Interviewer: The target is antibiotic biosynthesis monooxygenase from Arachnia, possibly just one domain of it: MAVSLIARSECRDGARELVAGLIGAYSEHVNASPGTVRFEVHTERDNPNQFVVIECYRDEDAFKAHLADSENAVFNDKLRPLISGDASELTFLEVP

The starting design is a 64-residue minibinder: MEELKYKNTKEMKKEVKRLIKEYAREGRSFEEMLEENFTELEQLIIKGFYKGPFLEEVEREKRR

The two are predicted to dock like this:
Amino acid sequence: MAVSLIARSECRDGARELVAGLIGAYSEHVNASPGTVRFEVHTERDNPNQFVVIECYRDEDAFKAHLADSENAVFNDKLRPLISGDASELTFLEVP
Amino acid sequence: MEELKYKNTKEMKKEVKRLIKEYAREGRSFEEMLEENFTELEQLIIKGFYKGPFLEEVEREKRR
């Protein structure tokens, strides 16, 4: 069963370019994994500081492998000082 | 998919921040915090976000 979710992170004022760079580089790493169906980085049209990543992993094991990848923690540690709050907000999605 | 107590991570993160301070102050491990309070899937998510913050809190307690 595929795992679908949205990750939301709002960057602090002045950090948009740095956050875009960090998330962009991380997305290349995530998308290189065969278990990743999509990892697509966006910002909200009316709030370009609000990053939204559309994620899908082919199954639960692929998602767990993504979470266990050491680059996941490295990325989150680098991101944390640049965003409002202390971590990205994840929302898991289901087929209706 | 493995059961999650939270439909999004907002409330989970609030609880994690509280527990980090409690466990670090008591000299208990991050792994113990995870095992006692969260499901397996939640533990994996929290490791990615909060291992660093937990270690920082441990260092803060050592300086106190």
């Amino acid at each position: 069963m595929a795992v679908s979710l949205i990750a939301r992170s709002e960057c602090r004022d002045g950090a948009r370019e740095l956050v875009a760079g960090l998330i962009g580089a991380y997305s290349e790493h995530v998308n290189a994994s065969p278990g990743t169906v999509r990892f697509e980085v966006h910002t909200e049209r009316d709030n370009p500081n609000q990053f939204v990543v559309i994620e899908c992993y082919r199954d639960e094991d692929a998602f767990k492998a993504h979470l266990a990848d050491s680059e996941n923690a490295v990325f989150n540690d680098k991101l944390r000082p640049l965003i409002s709050g202390d971590a990205s907000e994840l929302t898991f999605l289901e087929v209706p | 998919m493995e059961e999650l107590k939270y439909k999004n991570t907002k409330e989970m993160k609030k609880e994690v921040k509280r527990l980090i301070k409690e466990y670090a102050r008591e000299g208990r491990s991050f792994e113990e915090m995870l095992e006692e309070n969260f499901t397996e899937l939640e533990q994996l998510i929290i490791k990615g976000f909060y291992k660093g913050p937990f270690l920082e809190e441990v260092e803060r307690e050592k300086r106190r």

Where do they meet?

Designer: The binder's opening loop and first helix lie along the target's strand from Glu89 to Phe92 and the loop from Asp86 to Ser88. Its third helix covers the target's hydrophobic Phe63, Leu67 and Leu90, reaching Asn76 and Arg80. All structures and outcomes here are computed predictions, so experiments might show something different.

Interviewer: The binder's Leu44 rests against target Lys64 and Leu67. Would Leu44 to Phe be expected to raise or lower binding?

Designer: Neither; predicted binding is about the same, so the start remains the running best. The ring keeps both contacts and adds target Ala68, apparently to little benefit.

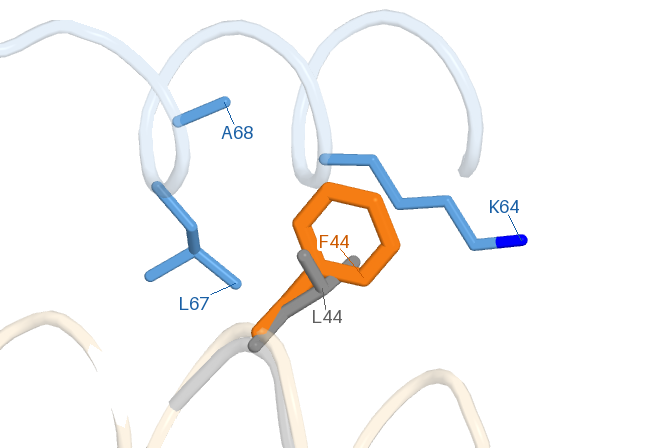
Leu44 to Phe beside target Lys64, Leu67 and Ala68, with the old side chain gray, the new one orange and target residues blue. The close-ups each come from a single predicted structure, whose polar contacts are dashed; the description keeps to bonds found in a majority of the models.

Interviewer: Binder Glu2 grazes target Glu60, and Lys17 forms a salt bridge with target Asp86. Would Glu2 to Gly with Lys17 to Glu improve our hit?

Designer: No, a predicted setback, with no reliable placement on the target. Repulsion between Glu17 and the target's Asp86 is plausible, though the mutations aren't separated.

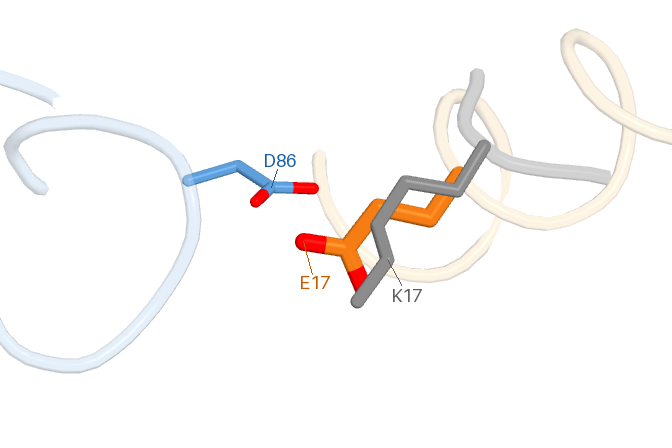
Lys17 to Glu, with target Asp86.

Interviewer: Binder Lys13 pairs with target Glu89 and hydrogen-bonds to the target backbone at Ala87 and Ser88. Can I order Lys13 to Arg without worrying about losing binding?

Designer: Yes, binding is predicted to improve, and this becomes the running best. Arginine bridges target Asp86 and Glu89 and keeps the Ala87 bond, while binder Asn8 gains hydrogen bonds to target Glu89 and Thr91. The benefit may come from this wider rearrangement more than from the added salt bridge.

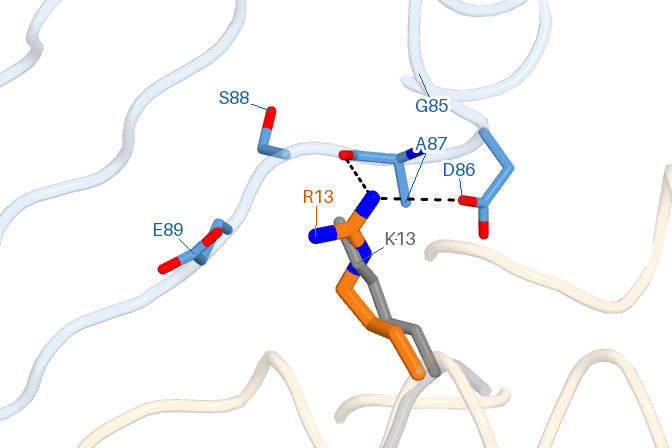
Lys13 to Arg, with target Gly85 through Glu89.

Interviewer: Binder Glu3 has no steady partner, while Thr9 nestles against target Leu90 and bonds to its backbone through both backbone and side chain. Would Glu3 to Arg with Thr9 to Ile raise or lower binding?

Designer: Lower it, the predictions say. Arg3 pairs with target Glu94 and Ile9 touches target Phe92, but the Leu90 bonds disappear. Isoleucine's lack of a hydroxyl may be responsible.

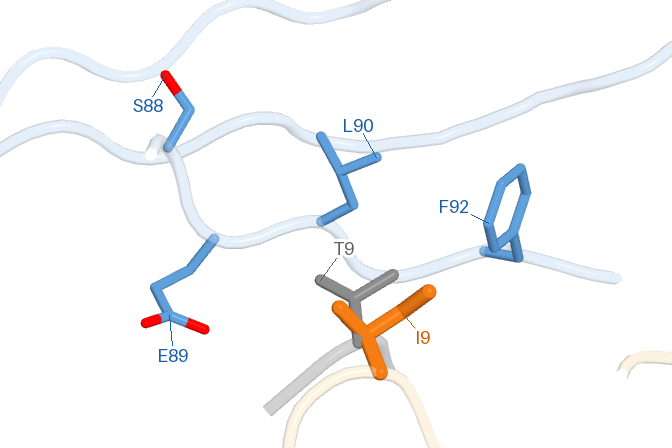
Thr9 to Ile, with target Glu89, Leu90 and Phe92.

Interviewer: Binder Pro53 leans on target Arg80. Would Pro53 to Asn, with Thr9 to Val at that Leu90 contact, improve on the running best?

Designer: No, a large predicted setback, and no dependable bound structure emerges. Valine has threonine's shape without its hydroxyl, which again suggests the hydrogen bond matters, although losing the rigid proline could also hurt.

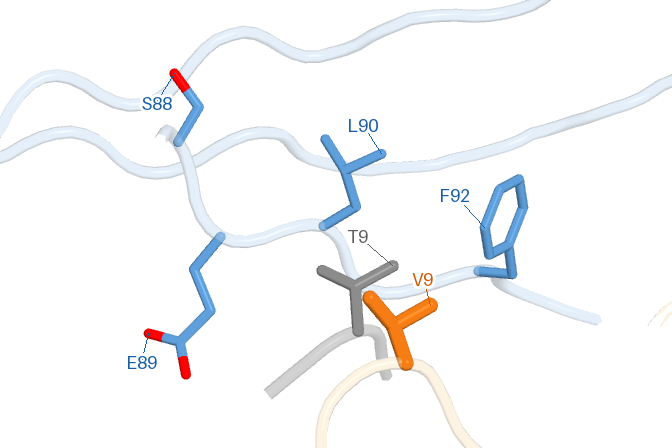
Thr9 to Val, with target Glu89, Leu90 and Phe92.

Interviewer: Binder Lys7 bonds backbone to backbone with target Phe92, and Gly52 only skims target Asp77 and Arg80. Can I order Lys7 to Ser with Gly52 to Lys without losing binding?

Designer: Yes, binding is expected to improve, and both join Arg13 in the running best. Ser7 keeps the backbone bond, Lys52 meets target Asp77, and binder Met1 settles against target Val3 and Phe92. A positive charge near aspartate may help, but either mutation could carry the gain.

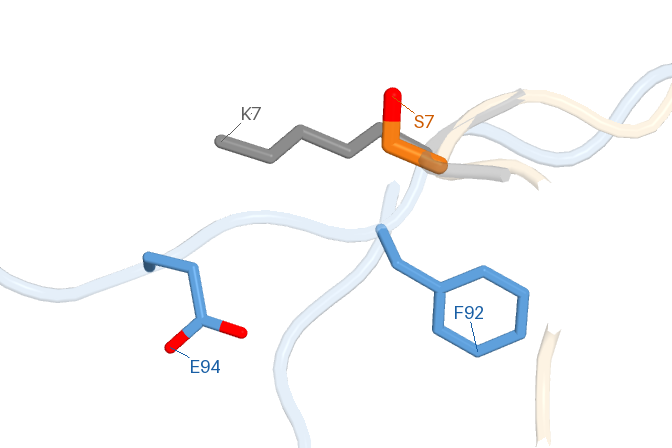
Lys7 to Ser, with target Phe92 and Glu94.

Interviewer: Binder Phe49 touches target Asn76, Ala87, Ser88 and Leu90, and its backbone bonds to target Arg80. Which way would binding go with Phe49 to Leu, plus Ser7 to Met at the Phe92 bond?

Designer: Sharply down, by prediction. Leu49 keeps Asn76, Ala87 and the Arg80 bond, but Met7 has no lasting contact, and binder Asn8 loses its hydrogen bonds. The opening loop coming off the strand may be the greater cost.

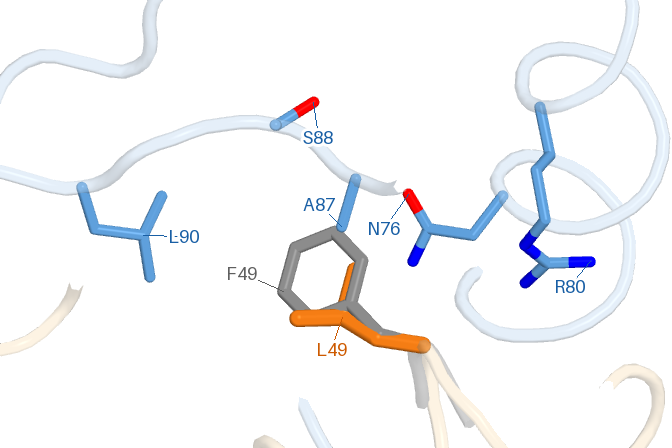
Phe49 to Leu, with target Asn76, Arg80, Ala87 and Leu90.

Interviewer: Binder Lys17 pairs with target Asp86, and Gly48's backbone bonds to target Asn76. Would Lys17 to Tyr with Gly48 to Ser improve our hit?

Designer: No, a large computed setback. Tyr17 trades the salt bridge for a hydrogen bond, Ser48 adds a bond to target Asn72, and binder Arg13 loses target Ala87. Lost charge or crowding where glycine sat could each explain it.

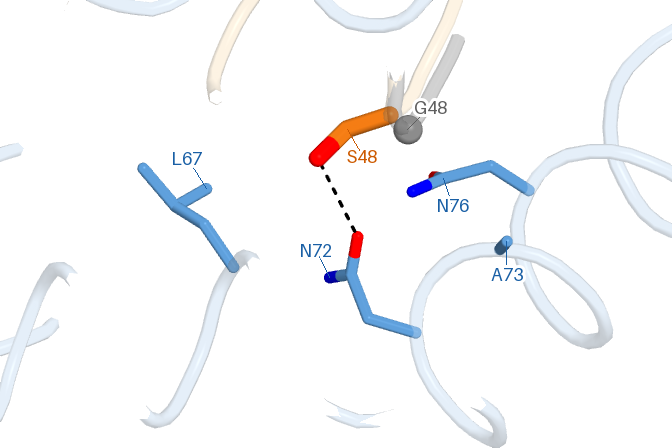
Gly48 to Ser, with target Leu67, Asn72 and Asn76.

Interviewer: Binder Ile45 lies against target Leu67 and Phe92, while Tyr50 touches target Ala87 and hydrogen-bonds to Asp86. Can I safely order Ile45 to Tyr with Tyr50 to Phe?

Designer: No, predicted binding drops steeply. Tyr45 shifts to the target's Leu90 and Ser88 backbone, Phe50 stays put without the Asp86 bond, and binder Met1 loses its contacts. A bulky polar ring may fit poorly at 45, and the missing hydroxyl at 50 may add to the cost.

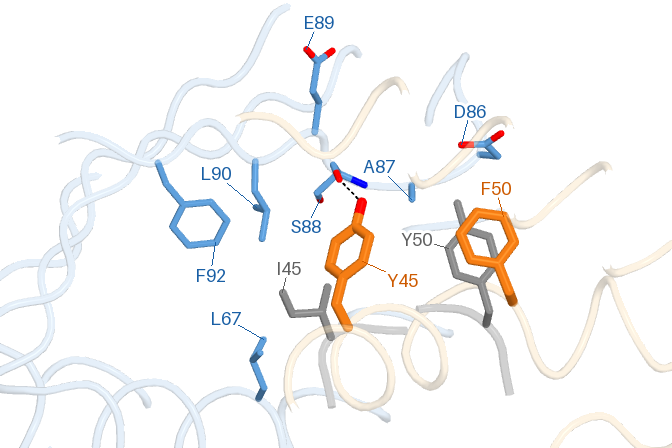
Ile45 to Tyr and Tyr50 to Phe, with target Leu67, Asp86, Ser88, Leu90 and Phe92.

Interviewer: Binder Thr9 holds target Leu90, and Lys52 meets target Asp77. Would Thr9 to Ile with Lys52 to His raise or lower binding?

Designer: Lower it greatly, in the prediction. The binder's placement is too uncertain to read contacts, but removing Thr9's hydroxyl is a recurring suspect.

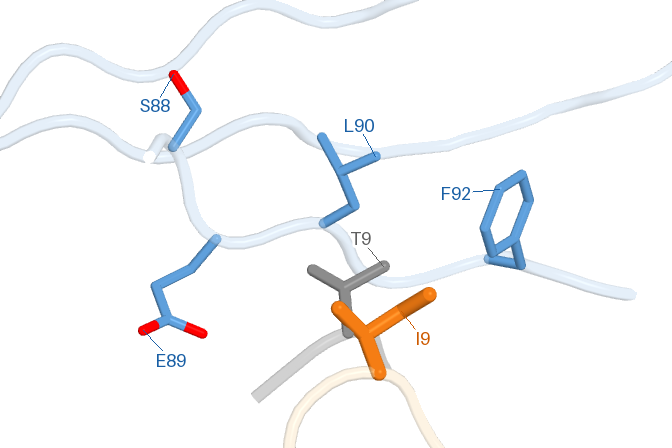
Thr9 to Ile, with target Ser88, Glu89 and Leu90.

Interviewer: Serine keeps a hydroxyl for target Leu90, and binder Lys10 rests on target Glu89. Would Thr9 to Ser with Lys10 to Ser beat the running best?

Designer: No, a predicted setback. Ser9 retains the side-chain bond to Leu90 and both serines bond to Glu89, but backbone pairing with target Leu90 and Phe92 is lost. Threonine's methyl may help align this segment, unless losing Lys10 is the cause.

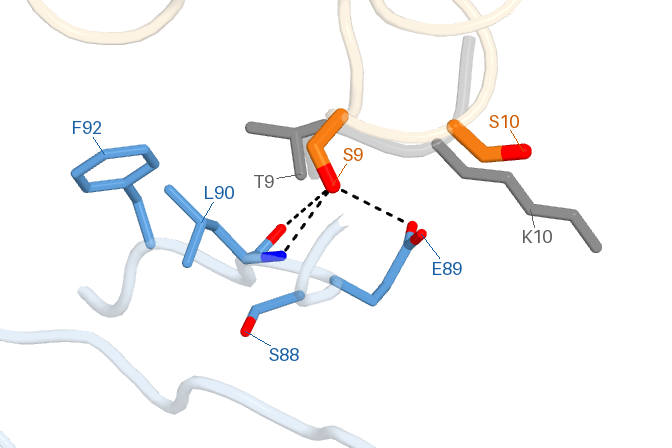
Thr9 to Ser and Lys10 to Ser, with target Glu89, Leu90 and Phe92.

Interviewer: Binder Arg13 bridges target Asp86 and Glu89 and bonds to Ala87. Can I order Arg13 to His without losing binding?

Designer: Yes, predicted binding holds steady, though the running best keeps arginine. His13 bonds to the target's Ser88 backbone, with no salt bridges, and binder Tyr50 loses its bond to target Asp86. Those lost interactions therefore seem dispensable here.

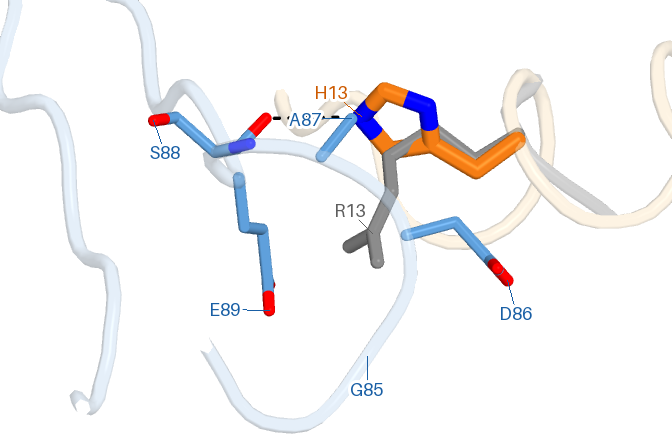
Arg13 to His, with target Gly85 through Glu89.

Interviewer: Binder Phe49 sits among target Asn76, Arg80 and Leu90, with Lys52 against target Asp77. Would Phe49 to Tyr with Lys52 to Ala raise or lower binding?

Designer: It is expected to lower it. Tyr49 loses Leu90 and the Arg80 bond, and Ala52 hardly reaches Asp77. Either the added hydroxyl or the shortened side chain could be the cause.

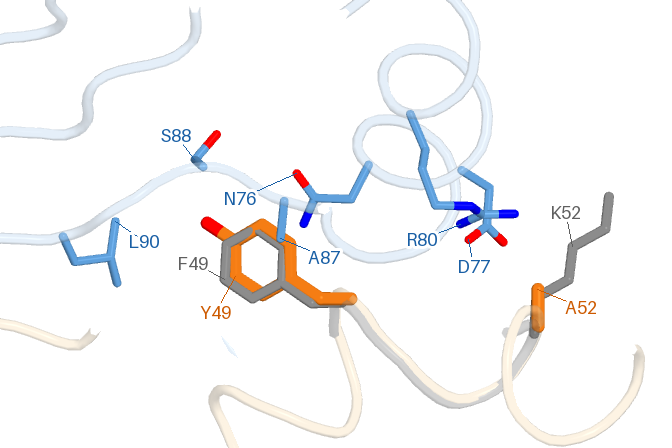
Phe49 to Tyr and Lys52 to Ala, with target Asn76, Asp77, Arg80 and Leu90.

Interviewer: Back to binder Arg13, between target Asp86 and Glu89, and Gly48, bonded to target Asn76. Would Arg13 to Gln with Gly48 to Tyr improve our hit?

Designer: No, a large modelled setback. Gln13 bonds to the target's Ser88 backbone, Tyr48 reaches target Tyr26, Leu67, Asn72 and Asn76, and binder Leu44 loses Leu67. Since histidine makes the same Ser88 bond without penalty, bulk at 48 is the likelier problem.

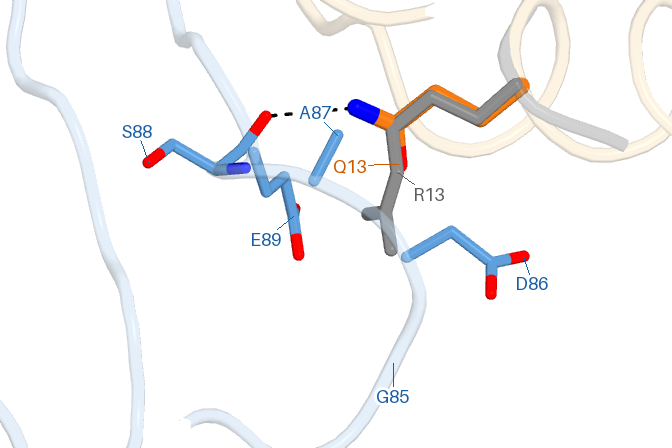
Arg13 to Gln, with target Gly85 through Glu89.

Interviewer: Binder Leu44 covers target Lys64 and Leu67, and Phe49 reaches target Leu90. Can I safely order Leu44 to Lys with Phe49 to Asn?

Designer: No, predicted binding falls heavily, leaving no trustworthy arrangement of the pair. Both mutations make hydrophobic contacts polar, and Lys44 might also repel the target's Lys64.

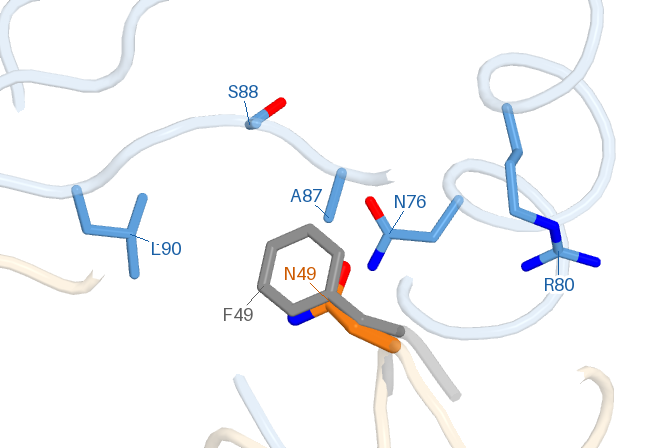
Phe49 to Asn, with target Asn76, Arg80, Ala87 and Leu90.

Interviewer: Would Phe49 to Ser alone, removing the ring that touches target Asn76, Ala87, Ser88 and Leu90, raise or lower binding?

Designer: Neither; computed binding is about level, and the running best stands. Ser49 keeps only the backbone bond to target Arg80. The ring appears optional, which shifts suspicion toward the partner mutations in earlier designs that changed it.

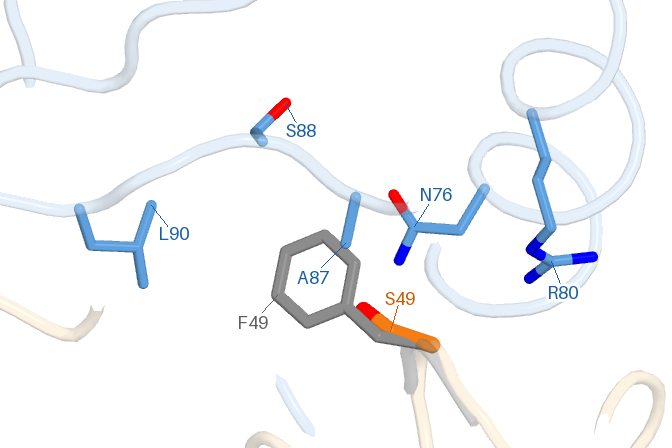
Phe49 to Ser, with target Asn76, Arg80, Ala87 and Leu90.

Interviewer: With binder Leu44 on target Lys64 and Leu67, and Gly48 bonded to target Asn76, would Leu44 to Gln with Gly48 to Met be an improvement?

Designer: No, a large predicted setback. Gln44 keeps only Leu67, while Met48 touches target Leu67 and Asn72 but loses the Asn76 bond. Glycine may allow a close approach that side chains obstruct, though polarity at 44 could contribute.

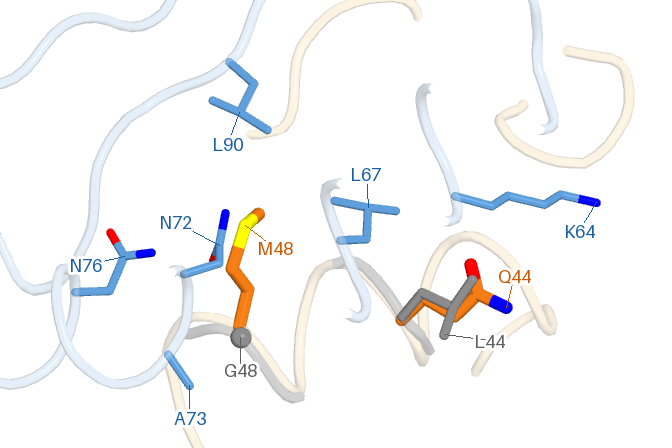
Gly48 to Met and Leu44 to Gln, with target Lys64, Leu67, Asn72 and Asn76.

Interviewer: Binder Asn8 hydrogen-bonds to target Glu89 and Thr91. Can I order Asn8 to Thr without losing binding?

Designer: Yes, binding is expected to hold steady, and Asn8 stays in the running best. Threonine keeps the Glu89 bond and exchanges Thr91 for the target's Leu90 backbone, seemingly an even trade.

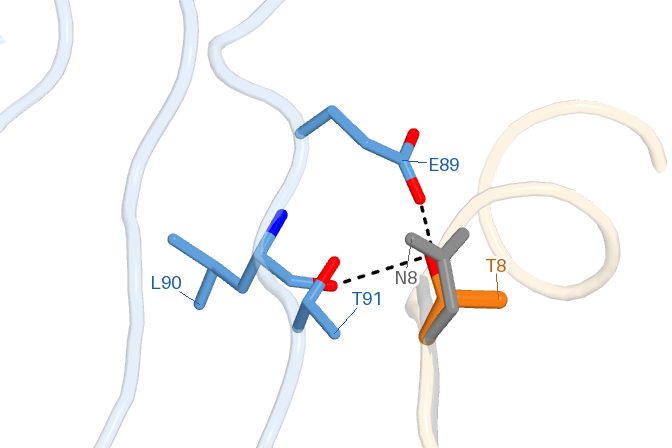
Asn8 to Thr, with target Glu89, Leu90 and Thr91.

Interviewer: Binder Leu4 touches target Phe92, and Phe49 still contacts target Asn76, Arg80, Ala87, Ser88 and Leu90. Would Leu4 to Ser with Phe49 to Met raise or lower binding?

Designer: Raise it, by prediction, making this the running best. Ser4 has no stable partner, while Met49 keeps Ala87, Leu90 and the Arg80 bond. Flexible methionine may fit more comfortably, but the contacts don't explain the gain, and neither mutation is isolated.

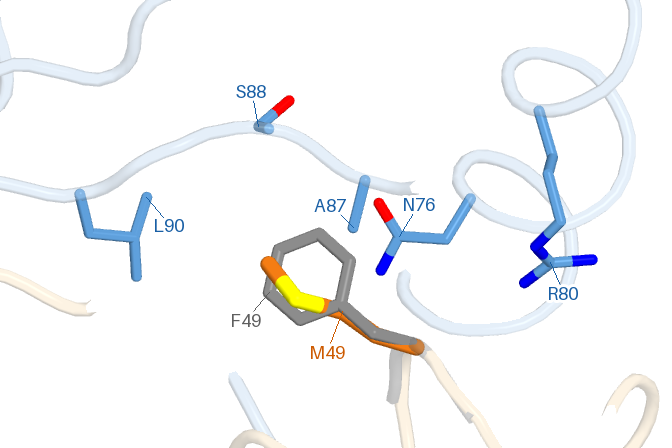
Phe49 to Met, with target Asn76, Arg80, Ala87 and Leu90.

Interviewer: Which design is best overall?

Designer: The one carrying Leu4 to Ser, Lys7 to Ser, Lys13 to Arg, Phe49 to Met and Gly52 to Lys. Its interface is confidently modelled, and it is predicted to bind far better than the start: MEESKYSNTKEMRKEVKRLIKEYAREGRSFEEMLEENFTELEQLIIKGMYKKPFLEEVEREKRR

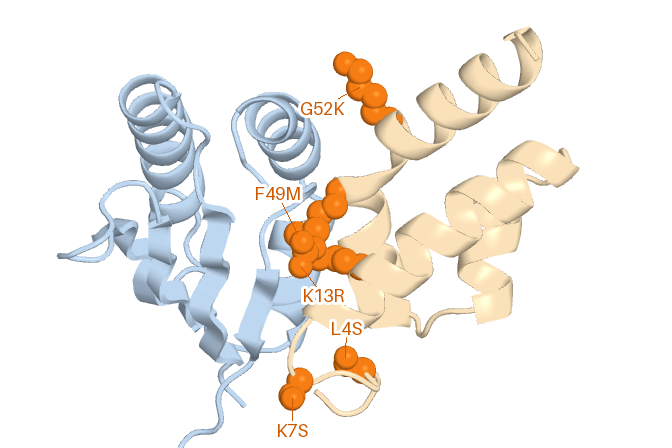
The final complex, with the target pale blue, the binder pale orange and side chains that differ from the start as orange spheres.

Interviewer: So what does this target want from a binder?

Designer: The predictions favor hydrogen bonding along its strand: binder Ser7 pairing with the backbone of target Phe92, a small polar residue at 8, and Thr9 on target Leu90. Near the target's acidic Asp86 and Glu89, they favor arginine or histidine at binder position 13, with Lys17 and Tyr50 retained.

On the binder's third helix, they favor hydrophobic residues at 41, 44 and 45 over target Phe63, Leu67 and Phe92, glycine at 48 beside target Asn76, and lysine at 52 near target Asp77. Position 49 can be methionine, phenylalanine or serine, each keeping its backbone bond to target Arg80.

They argue against replacing Thr9, adding a side chain at 48, or putting a polar residue at 44, tyrosine at 45 or an acid at 17. Each of those warnings comes from paired mutations, so the ones repeated most, at Thr9 and Gly48, deserve the most weight.